Variants of a minibinder against a GntR-family regulator

The target was a GntR-family DNA-binding transcriptional regulator from Hyphomicrobiales.

Target sequence: MNHAAQVLSAPSRRGLSKAAAVYEHLRTEIVRLRLPPGGRLDKAEICRSLGVSRQPLAEAIARLAEERLVDVEPQKGTFVARIRMADVAEANFLRRSLEIATVQAIAERMEDVIVQRLDRLLAYQEAAVAADDVEEFYGLDVRFHLALFDVLAMRRVAEVVETSRAQLERARRLLIPKPGRINRTVEEHRAIHLALAARDPRGAADAMAAHLDVTMAELKEFSTRRPDIFEI

Starting binder sequence: MTKRELLSRFTRLYKRQLQLVARRYREGAEPLEDLAAAAVEVLRRYWQRYLPELQDDYEYFMGRHNRALRRIGQ

A model of the two together, with the target as the first chain:
């Protein structure tokens, strides 16, 4: 409750309507699994806890439905969408294609300042793992991948990947609670970085592909065991 | 030594300090505040000696370290 109230009470007067602020809050709660797949949204509680009326909530829900993060069932209610493996697979295909091409291009243009920036991001991830701070680690994982597009000034490419990422990110968070999983993710990121630092385009592509393929394979396997949250 | 190697050593030291505080706190011999202060000083001295130009990174690491220390007391 306190965090939700603080988010909406924060001075965002320049940038966000009430509907946009409600959308961002709910999207974050869905992606972080605080609003679980298949669960009903309690609209009255959301309005009360966020201090908003039904209209900005309805607008936010419409955006979430367009992104396939909620299902609006007439006369039954609004539900957080189960994770659709077709949507996850499509997001992974887009991410895989763009990120592999990106790391190949970075390896050809690698400079010391870029290496140092990625060194620091990796060190932040190692600290999050050392502290067992899973939520911070997940934010740093996103930052690591986004930094790759920023190195090449590919703002529009980054936006496309980010728009599609919600389905994949939601699914990935189910895998993070397993012991050792975030340690393995850091090792996968280290392999990518080492190839970039060595200015090895083929090595960077192979490391990125391996990283993304491992996660997708794990998600496919996990999805067969959890029909309550996945939709095949 | 490169900045990468100095950072890698720092993160290992960072991890060891969290583990030491957690262990000593569970043993019950010292207040968490005293254990935390000692850990912070070890990390501060290392950073000041080897990485003093990276002040924004220092603030990030120590902010997260302090959060992790508070969780030990829970």
């Amino acid at each position: 409750m306190n965090h939700a109230a603080q988010v909406l009470s924060a001075p965002s007067r320049r940038g966000l309507s009430k509907a946009a602020a409600v959308y961002e809050h709910l999207r974050t709660e869905i992606v972080r699994l605080r609003l679980p797949p298949g669960g009903r949204l309690d609209k009255a509680e959301i309005c009360r806890s966020l201090g908003v009326s039904r209209q900005p909530l309805a607008e936010a829900i419409a955006r979430l439905a367009e992104e396939r993060l909620v299902d609006v069932e007439p006369q039954k209610g609004t539900f957080v969408a189960r994770i659709r493996m077709a949507d996850v697979a499509e997001a992974n295909f887009l991410r895989r294609s763009l990120e592999i091409a990106t790391v190949q291009a970075i390896a050809e243009r690698m400079e010391d300042v870029i290496v140092q920036r990625l060194d620091r991001l990796l060190a932040y991830q190692e600290a999050a793992v050392a502290a067992d701070d899973v939520e911070e680690f997940y934010g740093l994982d996103v930052r690591f991948h986004l930094a790759l597009f920023d190195v090449l000034a590919m703002r529009r490419v980054a936006e496309v990947v980010e728009t599609s990422r919600a389905q994949l990110e939601r699914a990935r968070r189910l895998l993070i609670p397993k012991p050792g999983r975030i340690n393995r993710t850091v090792e996968e990121h280290r392999a990518i970085h080492l190839a970039l630092a060595a200015r090895d385009p083929r090595g960077a592509a192979d490391a990125m592909a391996a990283h993304l393929d491992v996660t997708m394979a794990e998600l496919k396997e996990f999805s067969t065991r959890r029909p309550d949250i996945f939709e095949i | 030594m490169t900045k990468r190697e100095l950072l890698s050593r720092f993160t290992r030291l960072y991890k060891r300090q969290l583990q030491l505080v957690a262990r000593r706190y569970r043993e019950g011999a010292e207040p968490l505040e005293d254990l935390a202060a000692a850990a912070v000083e070890v990390l501060r001295r290392y950073w000041q000696r080897y990485l003093p130009e990276l002040q924004d990174d220092y603030e990030y690491f120590m902010g997260r370290h302090n959060r992790a220390l508070r969780r030990i007391g829970q």

All structures and binding outcomes described here were computed, and none was measured in an experiment.

(1) The first candidate carried the binder change Y14→F and ranked worse than the starting design, which remained the incumbent. Y14, on helix 1, had rested against target A127, and the candidate could not be placed on the target with confidence. Phenylalanine keeps the ring and lacks only the hydroxyl, which suggested that this group mattered, although the starting contacts did not show why.

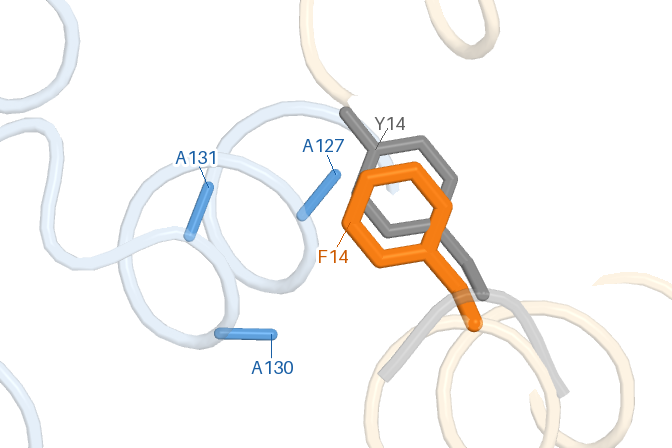
Binder change Y14→F beside target A127, A130 and A131, with the old side chain in gray, the new one in orange and target residues in blue. Dashes in these pictures mark polar contacts in a single prediction; some don't hold up in repeat predictions, and the text doesn't count them.

(2) With T11→I, also on helix 1, predicted binding was greatly reduced. The threonine had lain against target A123 and E126 and formed a hydrogen bond to E126. Isoleucine is bulkier and cannot make that bond, which may explain why no reliable binding mode emerged in this background.

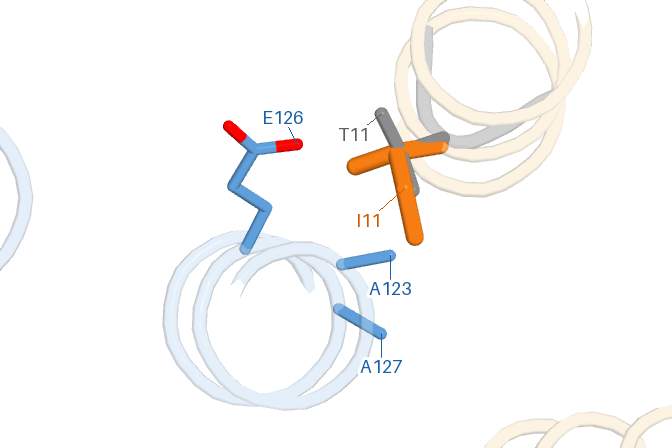
T11→I superimposed on the incumbent's pose, near target A123, E126 and A127.

(3) The helix 3 changes Y60→F and A68→S were together predicted to be very harmful. Binder Y60 had contacted target Y124 and hydrogen-bonded to E136, while binder A68 had only grazed target A131. The candidate lost one hydroxyl and gained another near a nonpolar side chain, but its placement was uncertain and the two effects could not be separated.

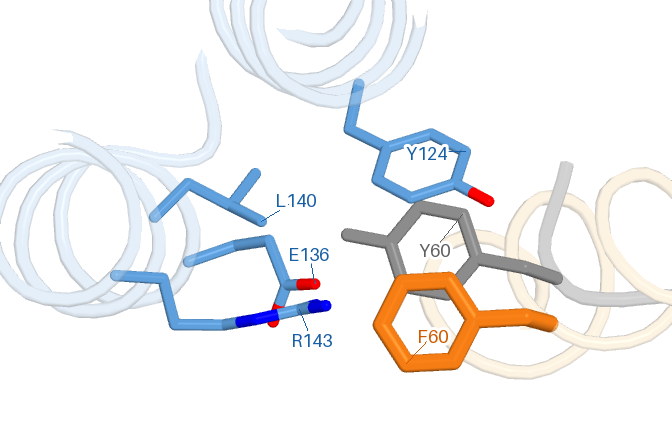
Y60→F with target Y124, E136, L140 and R143.

(4) A candidate with F61→Y on helix 3 ranked far worse than the incumbent. F61 had sat on a largely nonpolar patch formed by target A123, Y124 and A127. No dependable complex was obtained with tyrosine, possibly because the patch offered its hydroxyl neither room nor a hydrogen-bonding partner.

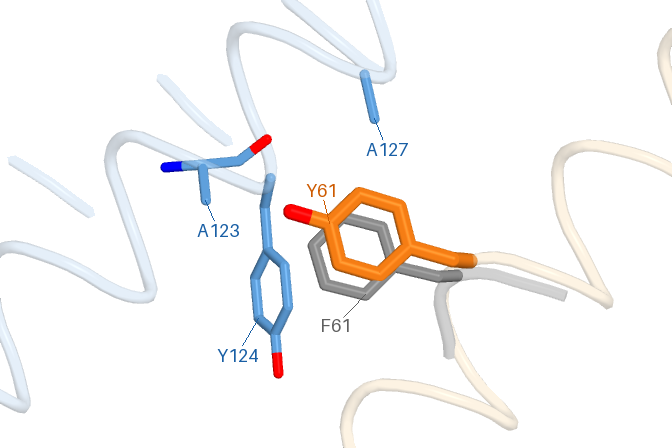
F61→Y with target A123, Y124 and A127.

(5) Combining K15→E on helix 1 with F61→L gave a candidate predicted to bind much more weakly. Binder K15 had leaned on target A130, and glutamate reversed its charge. Leucine kept position 61 hydrophobic but gave up the flat ring that had covered the patch around target Y124. The modelled complex was too uncertain to implicate either change.

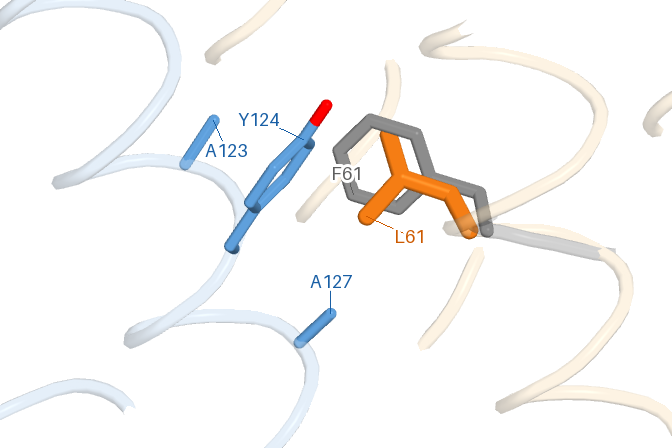
F61→L overlaid on the incumbent's pose, beside target A123, Y124 and A127.

(6) R4→H on helix 1 and R71→Y on helix 3 sharply reduced predicted binding. Binder R4 had formed a salt bridge with target D119. Binder R71 had formed another with target D133 and hydrogen-bonded to the backbone of A131. Neither replacement offers arginine's dependable positive charge, so the lack of a well-defined complex may have reflected lost charge pairing at both ends of the site.

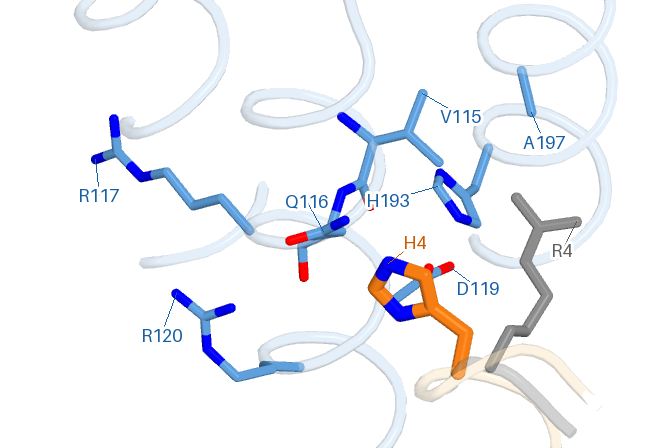
R4→H set on the incumbent's pose, among target residues including Q116, D119 and R120.

(7) Pairing T11→I with L32→F produced a candidate that ranked far worse. Binder L32, on helix 2, had made no lasting contact with the target, and isoleucine again removed the hydroxyl that had bonded to target E126. As with T11→I alone, no trustworthy placement was found, so the helix 2 change provided no evident rescue.

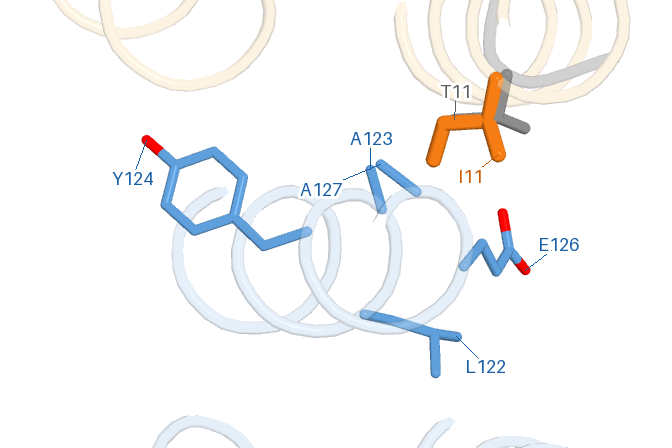
T11→I superimposed on the incumbent's pose, with target residues including A123, E126 and A127.

(8) F61→I together with R71→T was predicted to be very harmful. The first removed the ring from target A123, Y124 and A127, and the second removed the charge that had paired with target D133. Both new residues are β-branched and tend to be less favorable in helices. Any of these effects could have contributed, and the candidate's own contacts could not be assigned.

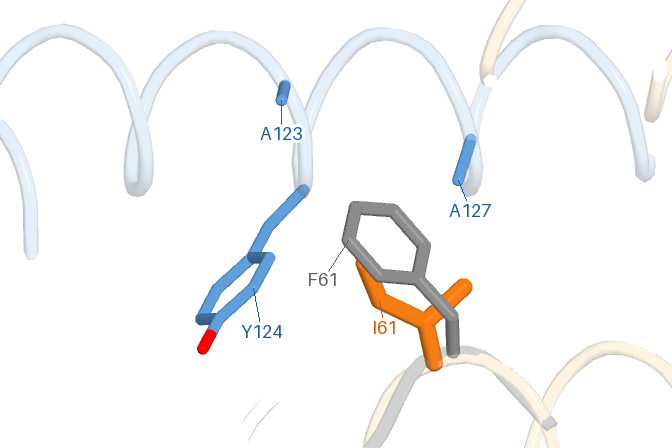
F61→I overlaid on the incumbent's pose, near target A123, Y124 and A127.

(9) The candidate bearing Y14→R and R64→N was predicted to bind far more weakly, leaving the starting design as the incumbent. A flexible, charged side chain replaced the ring against target A127. On helix 3, a short, neutral one replaced the arginine that had formed a salt bridge with target E136. Without a credible model of the complex, the loss could not be apportioned.

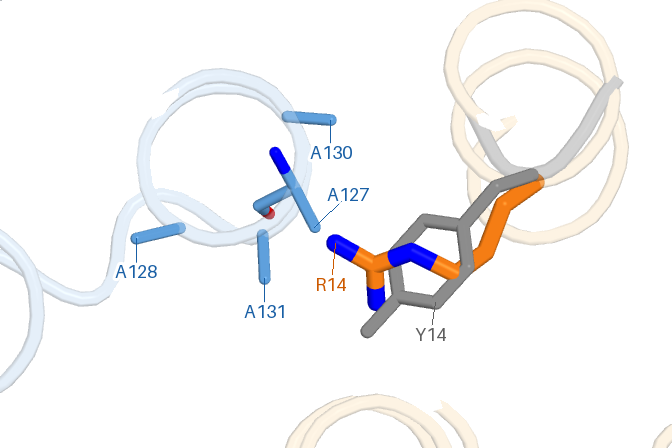
Y14→R set on the incumbent's pose, beside target A127, A128, A130 and A131.

(10) When T11→I was combined with R64→I, predicted binding was greatly improved, and both changes passed into the new incumbent. I11 lay against target E126 and A127, while I64 still touched target E136 without the salt bridge. Binder R67 now paired with E136 instead. Binder Y60 gained contact with target L140, as did binder A68 with target A131, whereas binder D57 stopped packing against target R120.

Because T11→I alone had ranked far worse, the gain appeared to depend on R64→I, either by itself or through the pairing. A compact hydrophobic residue at position 64 may have let helix 3 settle against the alanine-rich target surface while R67 satisfied the nearby charge.

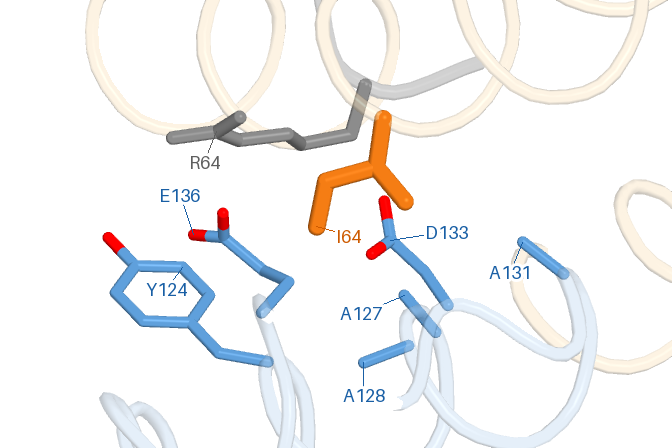
R64→I with target Y124, A127, A128, A131, D133 and E136.

(11) A candidate with I64→V and A68→G ranked worse than the new incumbent. Valine still reached target E136, but glycine only brushed target A131, and binder I11 lost target A127. Gains elsewhere, including a hydrogen bond from binder Y14 to the target backbone at A127, did not compensate. Both changes trimmed nonpolar surface, and glycine may also have loosened helix 3.

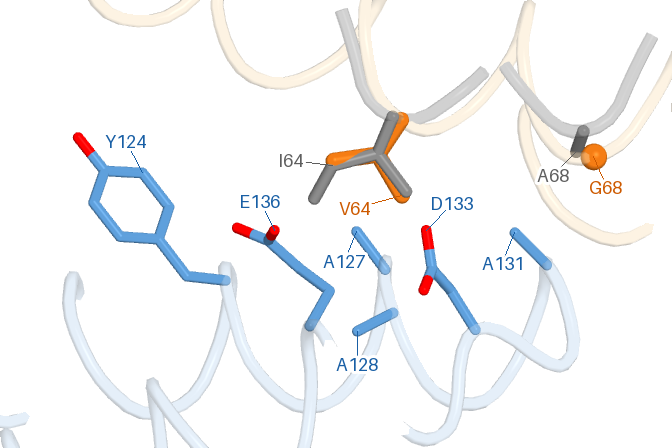
I64→V and A68→G with target residues including A128, A131 and E136.

(12) Predicted binding was much reduced by Y60→L with I64→K. Leucine lacked the ring that had met target Y124 and L140 and the hydroxyl that had bonded to E136. Lysine might in principle have paired with E136, yet no convincing complex formed in the prediction. This fitted a preference for a nonpolar residue at position 64, though losing the ring could equally have been responsible.

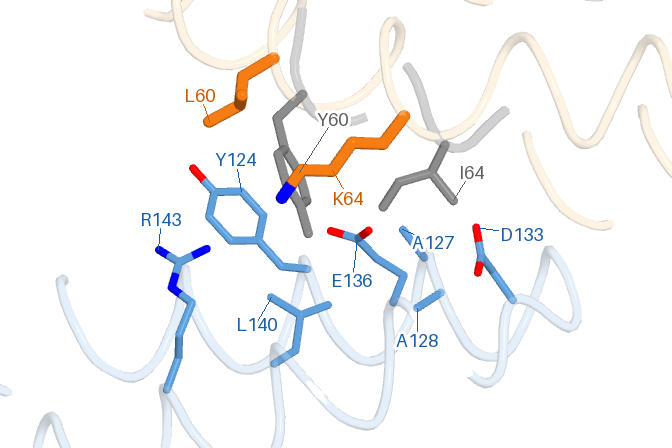
I64→K and Y60→L overlaid on the incumbent's pose, near target residues including Y124, E136 and L140.

(13) L7→V on helix 1 was predicted to be helpful, and this candidate became the incumbent. Leucine had made no persistent target contact, and valine only skimmed target A123. The clearer differences lay further along the helix: binder I11 shifted from target A127 to A123, and binder Y14 gained contact with target A131 and a hydrogen bond to the backbone of A127. The smaller side chain probably acted indirectly, by letting helix 1 seat differently.

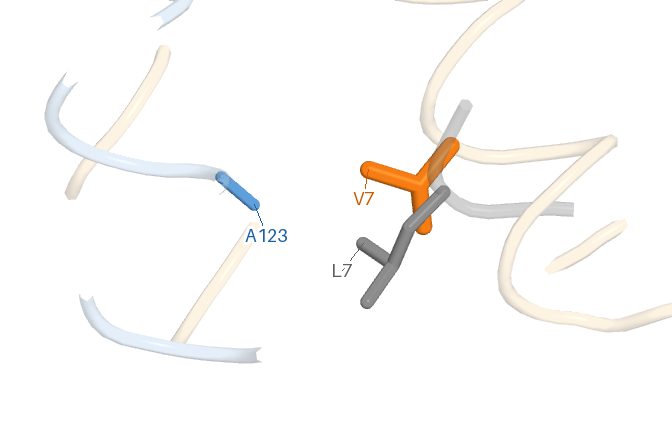
L7→V beside target A123.

(14) With I64→L and R67→A, the candidate ranked far worse. In the incumbent, I64 had touched target A128, D133 and E136, and leucine remained engaged, against A127, A128 and E136. Alanine, however, lost the salt bridges that R67 had made with target D133 and E136 and had no stable contact of its own. The missing charge seemed the likelier cause, although neither change was tested alone.

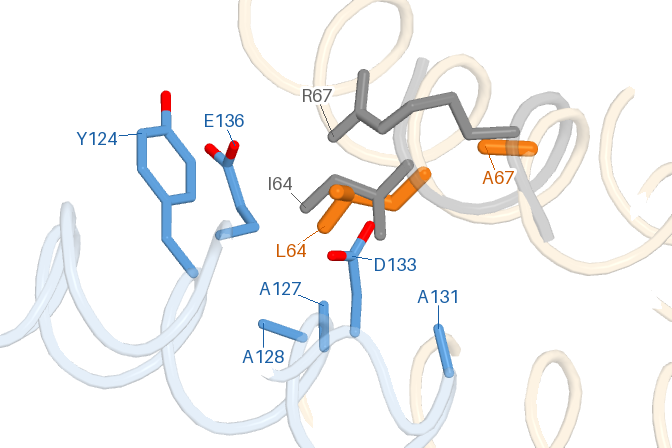
I64→L and R67→A with target residues including A127, A128, D133 and E136.

(15) The single change R71→S reduced predicted binding. Arginine had reached both the carboxylate of target D133 and the backbone of A131, whereas the short, neutral serine held on to neither. Binder I64 also lost contact with D133. The result suggested that length and positive charge were useful at this end of helix 3.

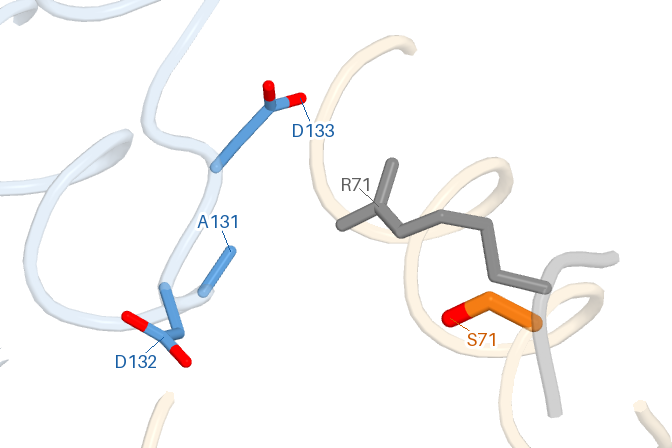
R71→S with target A131, D132 and D133.

(16) K15→R combined with I64→K yielded a candidate predicted to bind much more weakly. The first change preserved the charge beside target A130, while the second introduced one where isoleucine had fitted against target A128, D133 and E136. As in candidate 12, the binder could not be positioned reliably. The shared lysine was therefore the main suspect, though it was never isolated.

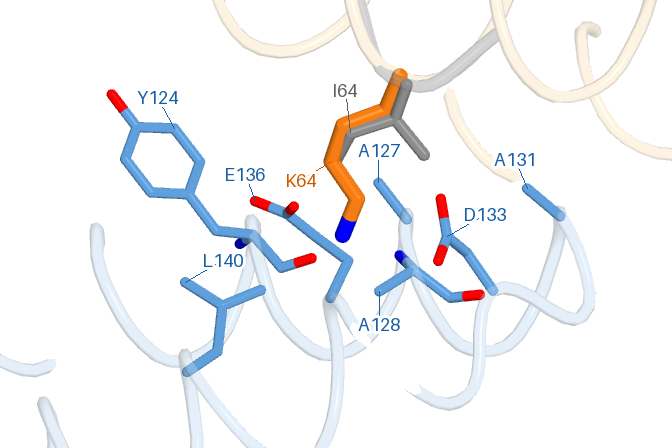
I64→K superimposed on the incumbent's pose, among target residues including A128, D133 and E136.

(17) Y60→F left predicted binding essentially unchanged, and the incumbent was retained. Phenylalanine kept the contacts with target Y124 and L140 but gave up the hydrogen bond to E136, and binder I64 no longer touched target D133. The ring thus appeared to matter more than the hydroxyl. This raised the possibility that A68→S had harmed candidate 3, although that design had a different background.

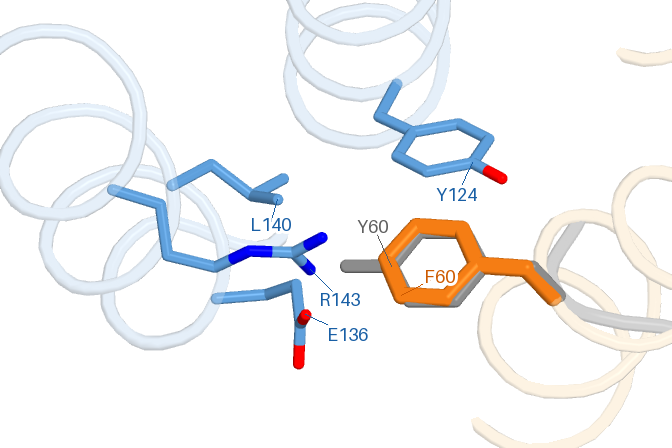
Y60→F beside target Y124, E136, L140 and R143.

The best design overall was candidate 13, which carried L7→V, T11→I and R64→I. It ranked far better than the starting design, and its interface was predicted with confidence.

Final binder sequence: MTKRELVSRFIRLYKRQLQLVARRYREGAEPLEDLAAAAVEVLRRYWQRYLPELQDDYEYFMGIHNRALRRIGQ

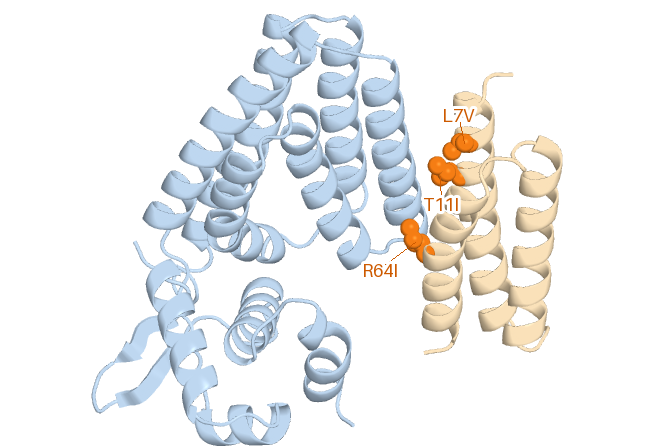
The whole final complex, with the target in pale blue, the binder in pale orange and side chains that differ from the start as orange spheres.

Overall, the predictions favored a binder that covered the target's alanine-rich helix, from A123 to A131, with hydrophobic side chains from helices 1 and 3. They favored phenylalanine at binder position 61, tyrosine at 14, where it could bond to the target backbone, and an aromatic ring at 60, with or without a hydroxyl. Isoleucines at 11 and 64 were favored as a pair, and valine was preferred to leucine at 7. Binder K15 and L18 covered target A130 and A131. Around this core the preferred residues were complementary in charge, with binder R67 facing target D133 and E136 and binder R71 facing D133. Binder R4 and D57 paired with target D119 and R120, respectively, though their individual contributions were not tested.

The predictions disfavored tyrosine at binder position 61, phenylalanine at 14, serine at 71, and isoleucine at 11 while arginine remained at 64. On the weaker evidence of paired changes, they also argued against aliphatic residues at 61, lysine at 64, loss of the arginine at 67, and glycine or serine at 68.